The target was an ANTAR domain-containing protein from Actinomycetota.

Target sequence: MEEEAMVAMERLLAVTEASYERRAQLQHALESRIMIEQAKGIVAERYRLGVDEAFEAIRRASRTNRMKLHDLAGRIRPGEPTPPELAALLDV

Starting antibody Fv, with VH and VL each numbered sequentially: VH: EVQLQQSGTVLARPGASVKMSCKASGYTLPPFSAHWVKQRPGQGLEWIGTIILKIDLISYNQKFKGKAKLTAVTSASTAYMEVSSLTNEDSAVYYCTRVLVKPGIQEAYWGQGTSVTVSS VL: DVLMTQTPLSLPVSLGDQASISCRSSQSLVTFNGSKLLEWYLQKPGQSPKLLIYKGSTRESGVPDRFSGSGSGTDFTLKISRVEAEDLGVYYCFQYLNNKTFGGGTKLEIK

Backbone model:
């Protein structure tokens, strides 16, 4: 009786902990996606590119400069100049 | 002032190919991109594809994949489009438009168009 | 693909009239940060198209202030406050969110 309750409690705690970890993972993925979508929109508007073309430009700039895509995208912000790594490919 | 000069009128036979050009002049730096647009007689405008000159990034309207081929020679400030396997449906005026992007300035320029007529 | 529906197809006017042209898209043309990837072009008879409005409402250099663009989401409008003879031609809306598409055109012509 008491041993069975202890095992049930341990299993409940493990499930709860896994649920919190999964929720944190999902939230991080969403935040990363939002950042990339915002960057694509900013570049598309600034350079009169389609969103897919803007994304490819960001990807190429990140590869050329040995940067993570996410890190470069995070530096593309409203009201701030285009990051030098991307500007080198798109500016005249 | 920026000018886009497109190559001259083409009379072609079905099954042939045509390669047309769009040369930019009147600027100190090469244009950033070139876009191609089709207009059949009495019809609206249709985007064919885009080439970003500095990186040779090419995107096509799915309708024109395999039909149109975009290239560029950056040192000559010239973009090219080749249209292959010509049919009567390819008879149109083909425009190039190029975008100049500088910090704080975005300008789009259009060529005069290249008329292509396909007849048997 | 983003579909663009432009109305009317033909817009007969008298000189000095106000004209209004509508463009609807199959999905929002507004980016996550609020930018509107919608342009308006005029093609005068025998000429290449010319850009009038970009970013939904910003006039291109040299475009008279009688031209105004408005709208957001899926609905955009071009207005001409007092039509002049030089304004006659075919107007196109253009989206460049995905796979760049023109509207079908609106012919502005004299009654």
């Amino acid at each position: 009786m008491e041993e069975e309750a202890m095992v049930a409690m341990e299993r409940l705690l493990a499930v709860t902990e896994a649920s919190y970890e999964r929720r944190a993972q999902l939230q991080h993925a969403l935040e990363s996606r939002i950042m990339i979508e915002q960057a694509k929109g900013i570049v598309a508007e600034r350079y009169r590119l389609g969103v897919d073309e803007a994304f490819e430009a960001i990807r190429r700039a990140s590869r050329t400069n040995r940067m993570k895509l996410h890190d470069l995208a995070g530096r593309i912000r409203p009201g701030e100049p285009t990051p030098p790594e991307l500007a080198a490919l798109l500016d005249v | 002032e920026v000018q886009l000069q497109q190559s001259g009128t083409v009379l072609a036979r079905p099954g042939a190919s045509v390669k047309m050009s769009c040369k930019a002049s009147g600027y100190t730096l090469p244009p950033f991109s070139a876009h191609w647009v089709k207009q059949r007689p009495g019809q609206g405008l249709e985007w064919i594809g885009t080439i970003i000159l500095k990186i040779d990034l090419i995107s096509y309207n799915q309708k024109f994949k395999g039909k149109a081929k975009l290239t560029a020679v950056t040192s000559a400030s010239t973009a090219y489009m080749e249209v292959s396997s010509l049919t009567n449906e390819d008879s149109a005026v083909y425009y190039c438009t190029r975008v100049l992007v500088k910090p704080g300035i975005q300008e789009a320029y259009w060529g005069q168009g290249t008329s292509v007529t396909v007849s048997s | 693909d983003v579909l663009m529906t432009q109305t009317p197809l033909s817009l007969p006017v008298s000189l000095g009239d106000q004209a209004s042209i509508s463009c609807r898209s199959s999905q929002s043309l507004v980016t996550f940060n609020g930018s509107k990837l919608l342009e308006w072009y005029l093609q005068k008879p025998g000429q290449s198209p010319k850009l009038l409005i970009y970013k939904g409402s910003t006039r291109e250099s040299g475009v008279p202030d009688r031209f105004s663009g408005s709208g957001s989401g899926t609905d955009f409008t071009l207005k001409i406050s007092r039509v002049e003879a030089e304004d006659l031609g075919v107007y196109y809306c253009f989206q460049y969110l995905n796979n760049k598409t023109f509207g079908g055109g609106t012919k502005l012509e004299i009654k």

All structures were predicted, and each mutation's effect came from comparing modelled interfaces rather than from measurement.

## Variant 1: VH F32L + VH V99Q

With VH F32L + VH V99Q in place, the target was predicted to be engaged better than by the starting antibody. In CDR-H1, leucine kept phenylalanine's packing against target Y47 and L90, though not L49. In CDR-H3, glutamine lay against target R48 as valine had, and VH H35 gained a hydrogen bond to that arginine. More polar surroundings may have suited its charge, but neither mutation could be credited alone. This variant became the parent sequence.

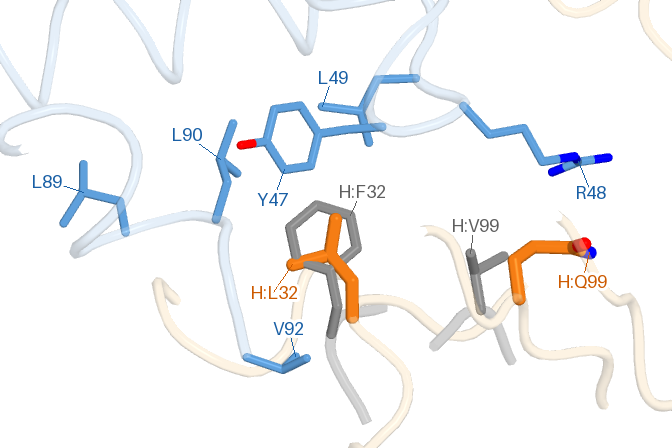
VH F32L + VH V99Q near target Y47, R48, L49 and L90, with old side chains gray, new ones orange and target residues blue. Throughout, dashed lines are the polar contacts of just the one model drawn; some don't hold up in repeat predictions, and the text doesn't count them.

## Variant 2: VH D56E + VH L57G

VH D56E + VH L57G was flagged for a predicted loss of affinity relative to the parent sequence. In CDR-H2, VH D56 had only grazed target R60, whereas VH L57 had rested against target E53, E56 and R60. Neither replacement held a contact, so losing the leucine was the likelier cause.

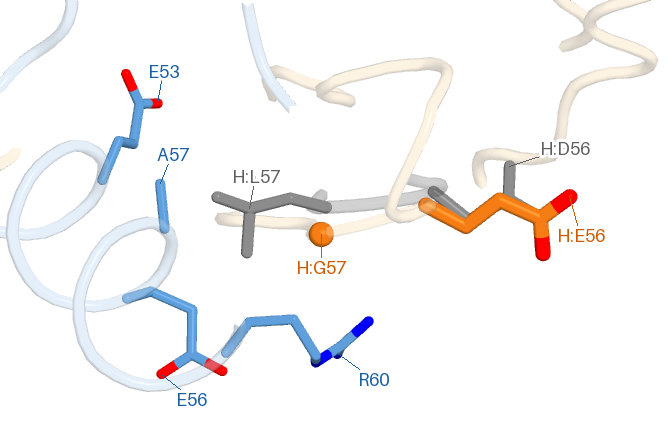
VH D56E + VH L57G beside target E53, E56 and R60.

## Variant 3: VL N33R + VL Y96G

Predicted engagement by the VL N33R + VL Y96G variant fell sharply. In CDR-L1, arginine extended asparagine's contact with target I42 to Q38 and P78. In CDR-L3, however, glycine gave up tyrosine's packing against target R48 and L49, which probably outweighed any gain.

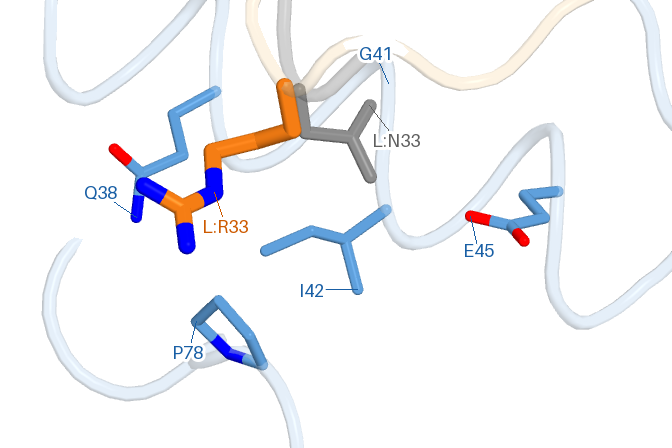
VL N33R beside target Q38, I42 and P78.

## Variant 4: VH L32E

In the VH L32E variant, modelled recognition was poorer than in the parent sequence. Glutamate abandoned target Y47 and L90 and merely brushed V92, suggesting that this hydrophobic patch did not suit a charged side chain.

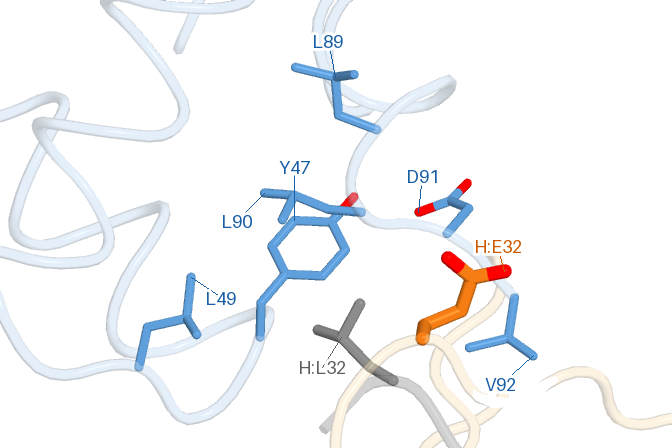
VH L32E with target Y47, L90 and V92.

## Variant 5: VL K100N

With VL K100N in place, the target was predicted to be engaged about as well as before. CDR-L3 lost the lysine's salt bridge to target E53 and a backbone hydrogen bond to target V51. New packing elsewhere, including VH I52 against target L90, may have compensated. The mutation was not kept.

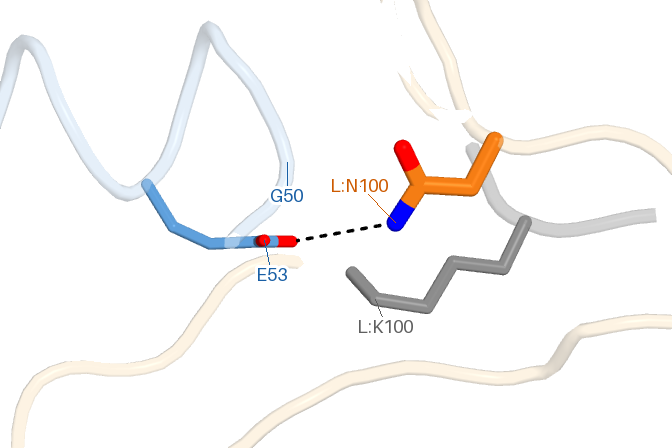
VL K100N near target G50 and E53.

## Variant 6: VH Q99D + VL Y96Q

VH Q99D + VL Y96Q registered as roughly neutral for predicted affinity. Aspartate added a salt bridge to target R48, while the VL glutamine preserved tyrosine's packing against target R48 and L49 and hydrogen-bonded to the latter's backbone. The bond from VH H35 to target R48 disappeared, perhaps offsetting these gains. The parent sequence was retained.

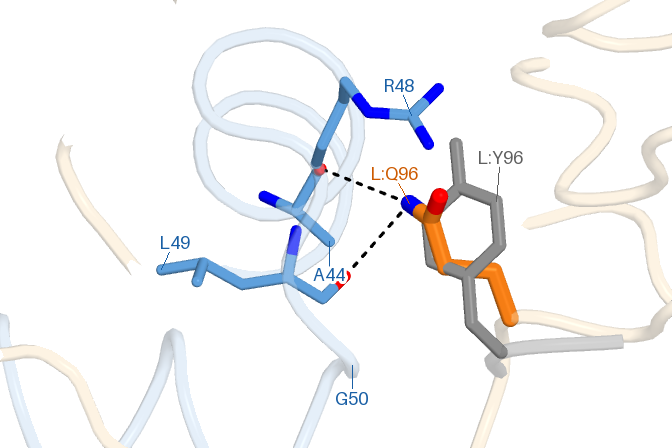
VL Y96Q beside target R48 and L49.

## Variant 7: VH L32W + VL N33Y

Computed engagement by the VH L32W + VL N33Y variant waned. Tryptophan lost leucine's contacts with target Y47 and L90, possibly because it was too bulky for the site. Tyrosine lay against target Q38 instead of I42. Either change could have contributed.

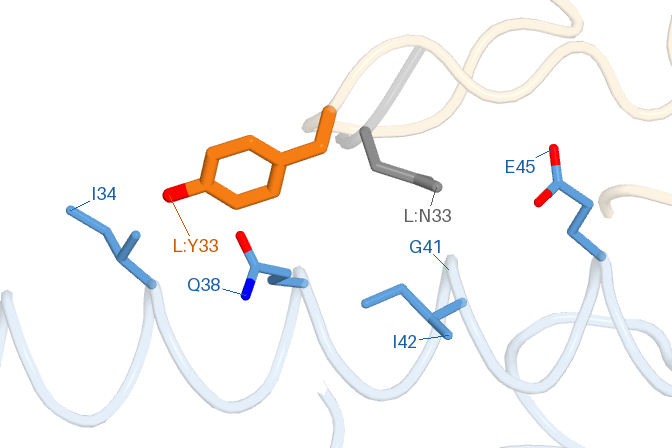
VL N33Y near target Q38 and I42.

## Variant 8: VL Y96N

In the VL Y96N variant, predicted recognition fell below that of the parent sequence. Asparagine only skimmed the target loop from R48 to V51. Shorter than tyrosine or glutamine, it apparently lacked the reach to pack there.

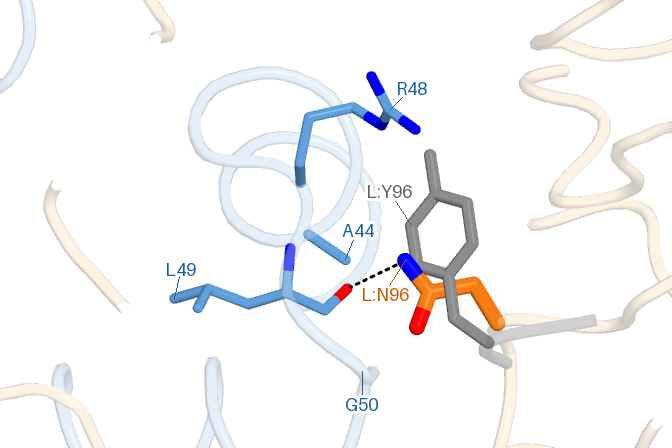
VL Y96N with target R48, L49 and G50.

## Variant 9: VH L57D + VL E39W

With VH L57D + VL E39W in place, predicted engagement was far worse than with the parent sequence. The antibody could not be placed reliably, so its new contacts were unknown. On chemical grounds, tryptophan could not keep the CDR-L1 salt bridge to target R48, and aspartate risked repulsion from target E53 and E56, where leucine had packed.

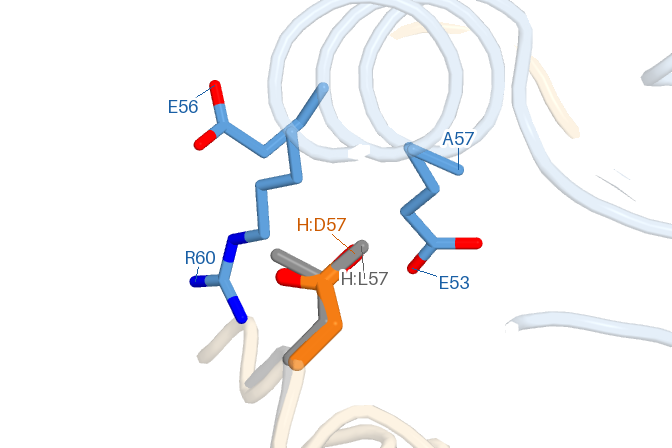
VH L57D laid onto the parent's pose, near target E53, E56 and R60.

## Variant 10: VH I55Y + VL E39W

VH I55Y + VL E39W was flagged for a large loss of predicted affinity, again without a trustworthy binding geometry. In CDR-H2, VH I55 had touched target L89 and bonded through its backbone to target R60. Suspicion fell on VL E39W, shared with the previous variant, although it was not tested alone.

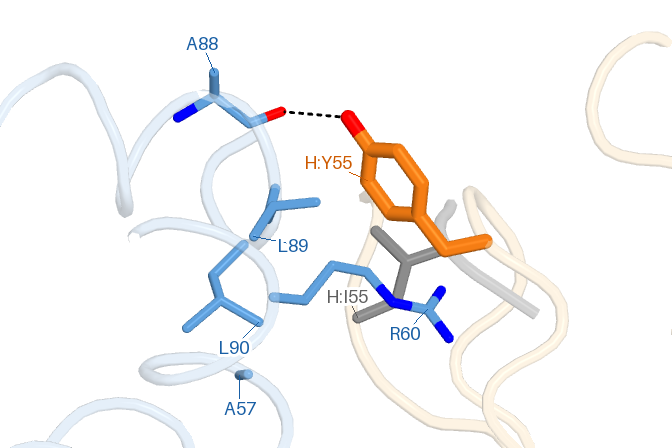
VH I55Y with target R60 and L89.

## Variant 11: VL Y96D

Modelled engagement by the VL Y96D variant weakened. Aspartate might have been expected to pair with target R48, but it made only glancing contact where tyrosine had packed. A complementary charge seemed to be no substitute for reach.

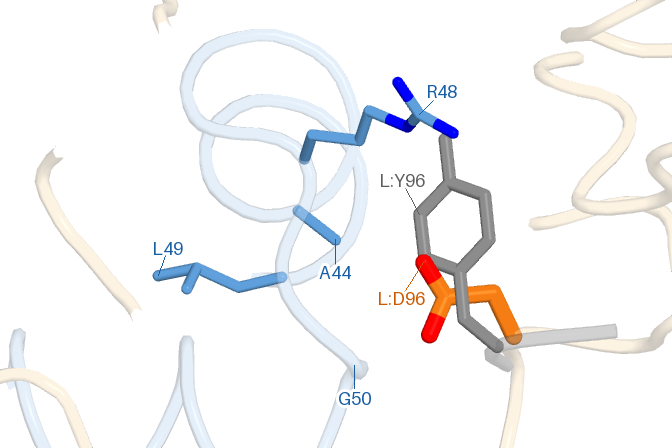
VL Y96D near target R48, L49 and G50.

## Variant 12: VH V101D + VL S35K

In the VH V101D + VL S35K variant, predicted recognition was much poorer than in the parent sequence. In CDR-H3, aspartate lost valine's nonpolar contact with target Y47. In CDR-L1, lysine still lay against target E45 but lacked serine's hydrogen bond to it. The two effects could not be separated.

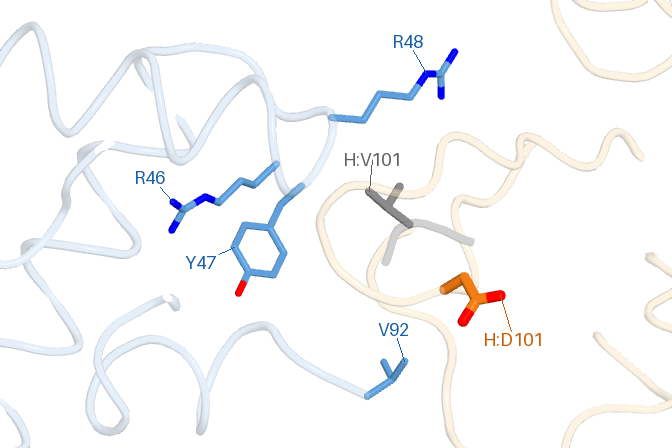
VH V101D beside target Y47 and V92.

## Variant 13: VH T50K

With VH T50K in place, the target was predicted to be engaged less well. This CDR-H2 threonine had scarcely reached target E53, whereas lysine hydrogen-bonded to the backbone of target R48. The longer side chain may have disturbed its neighbours, since VH H35, VH I52 and VH K54 lost contacts with target R48, L49 and D91, respectively.

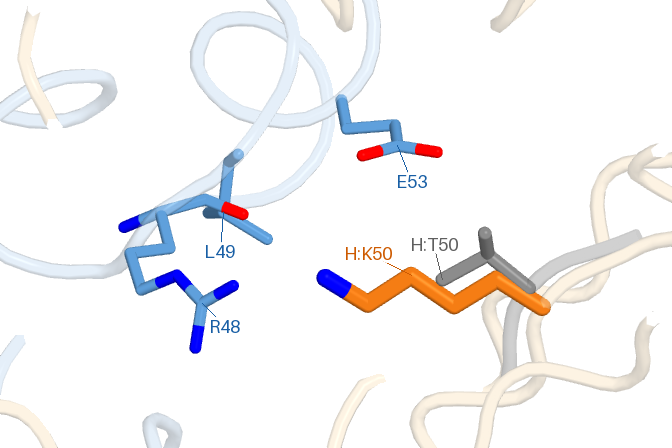
VH T50K with target R48, L49 and E53.

## Variant 14: VH D56G + VL Y96T

VH D56G + VL Y96T signalled a drop in predicted affinity. Glycine removed only a marginal contact with target R60. Threonine, like the other short replacements for VL Y96, failed to pack against target R48 and L49, which was the more plausible cause.

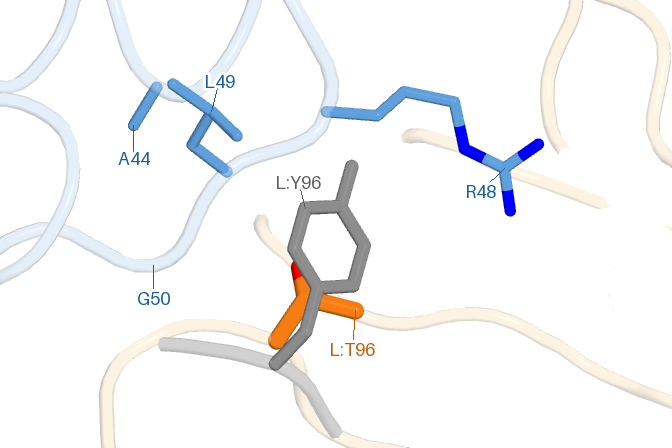
VL Y96T beside target R48, L49 and G50.

## Variant 15: VH L57G + VL S35R

Predicted engagement by the VH L57G + VL S35R variant declined steeply. Arginine replaced serine's hydrogen bond to target E45 with a salt bridge, but glycine again removed the packing against target E53, E56 and R60. These contacts did not fully explain the size of the decline.

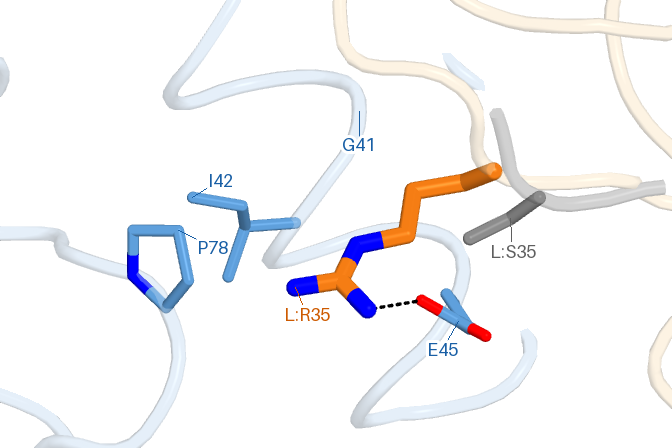
VL S35R near target I42 and E45.

## Variant 16: VL E39N

In the VL E39N variant, computed recognition was weaker than in the parent sequence. The shorter, neutral asparagine lost the salt bridge to target R48, and hydrogen bonds to that arginine from VH H35 and framework residue VL Y41 also vanished. New contacts from VH Q106 and VL Y54 apparently could not make up the difference.

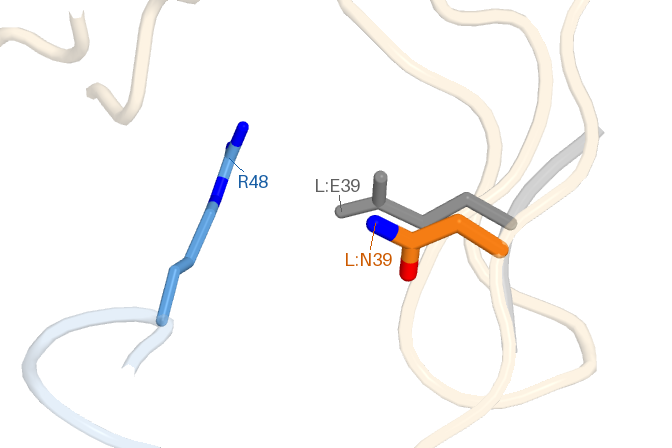
VL E39N with target R48.

## Variant 17: VL N33L

With VL N33L in place, the target was predicted to be engaged better than by the parent sequence. Asparagine had packed only against target I42, whereas leucine also reached Q38 and P78, probably covering this largely nonpolar patch more fully. VH Q99 also gained a hydrogen bond to target R48. This variant became the new parent sequence.

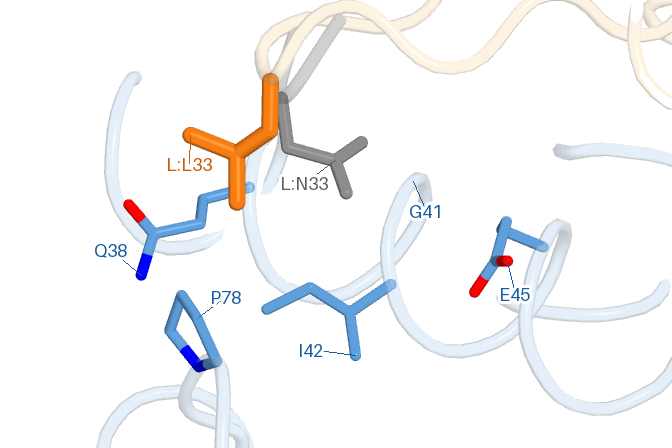
VL N33L beside target Q38, I42 and P78.

## Variant 18: VH P30R + VL F94R

VH P30R + VL F94R was flagged for a large fall in predicted affinity and was not kept. In CDR-H1, arginine loosened proline's contact with target V92. In CDR-L3, a phenylalanine at the fringe of target R48 gave way to a positive charge close to it, which was probably repulsive.

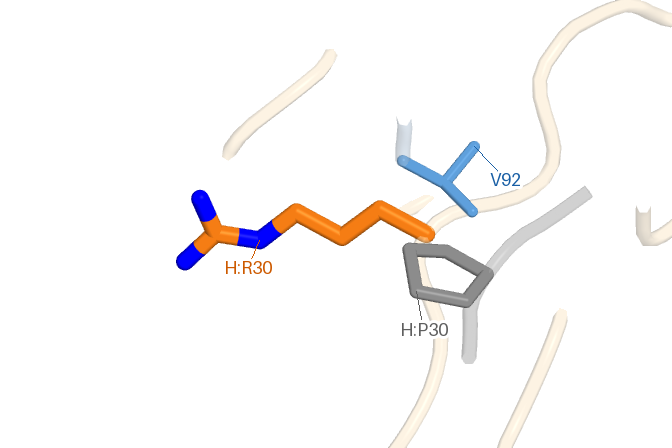
VH P30R near target V92.

## The final design

The best design carried VH F32L + VH V99Q + VL N33L. Its interface was confidently modelled, and it was predicted to bind far better than the starting antibody.

Final sequence: VH: EVQLQQSGTVLARPGASVKMSCKASGYTLPPLSAHWVKQRPGQGLEWIGTIILKIDLISYNQKFKGKAKLTAVTSASTAYMEVSSLTNEDSAVYYCTRQLVKPGIQEAYWGQGTSVTVSS VL: DVLMTQTPLSLPVSLGDQASISCRSSQSLVTFLGSKLLEWYLQKPGQSPKLLIYKGSTRESGVPDRFSGSGSGTDFTLKISRVEAEDLGVYYCFQYLNNKTFGGGTKLEIK

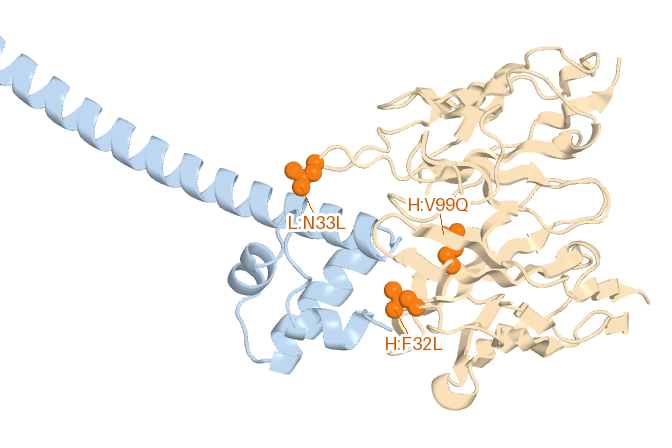
The final complex, with the target pale blue, the antibody pale orange and the mutated side chains as orange spheres.

The predictions favored an interface organized around target R48, with a salt bridge from VL E39, hydrogen bonds from VH H35, VH Q99 and VL Y41, and a side chain at VL 96 long enough to pack against target R48 and L49. Around this centre they favored medium-sized hydrophobic residues: leucine at VH 32 for target Y47 and L90, at VL 33 for target Q38, I42 and P78, and probably at VH 57 for target E53, E56 and R60.

They disfavored removing the acid at VL 39, placing short residues at VL 96, glutamate at VH 32 and added positive charge near target R48. Paired mutations also cast doubt on tryptophan at VH 32 and long basic residues at VL 35. Overall, a new salt bridge or hydrogen bond seldom made up for lost packing in these models.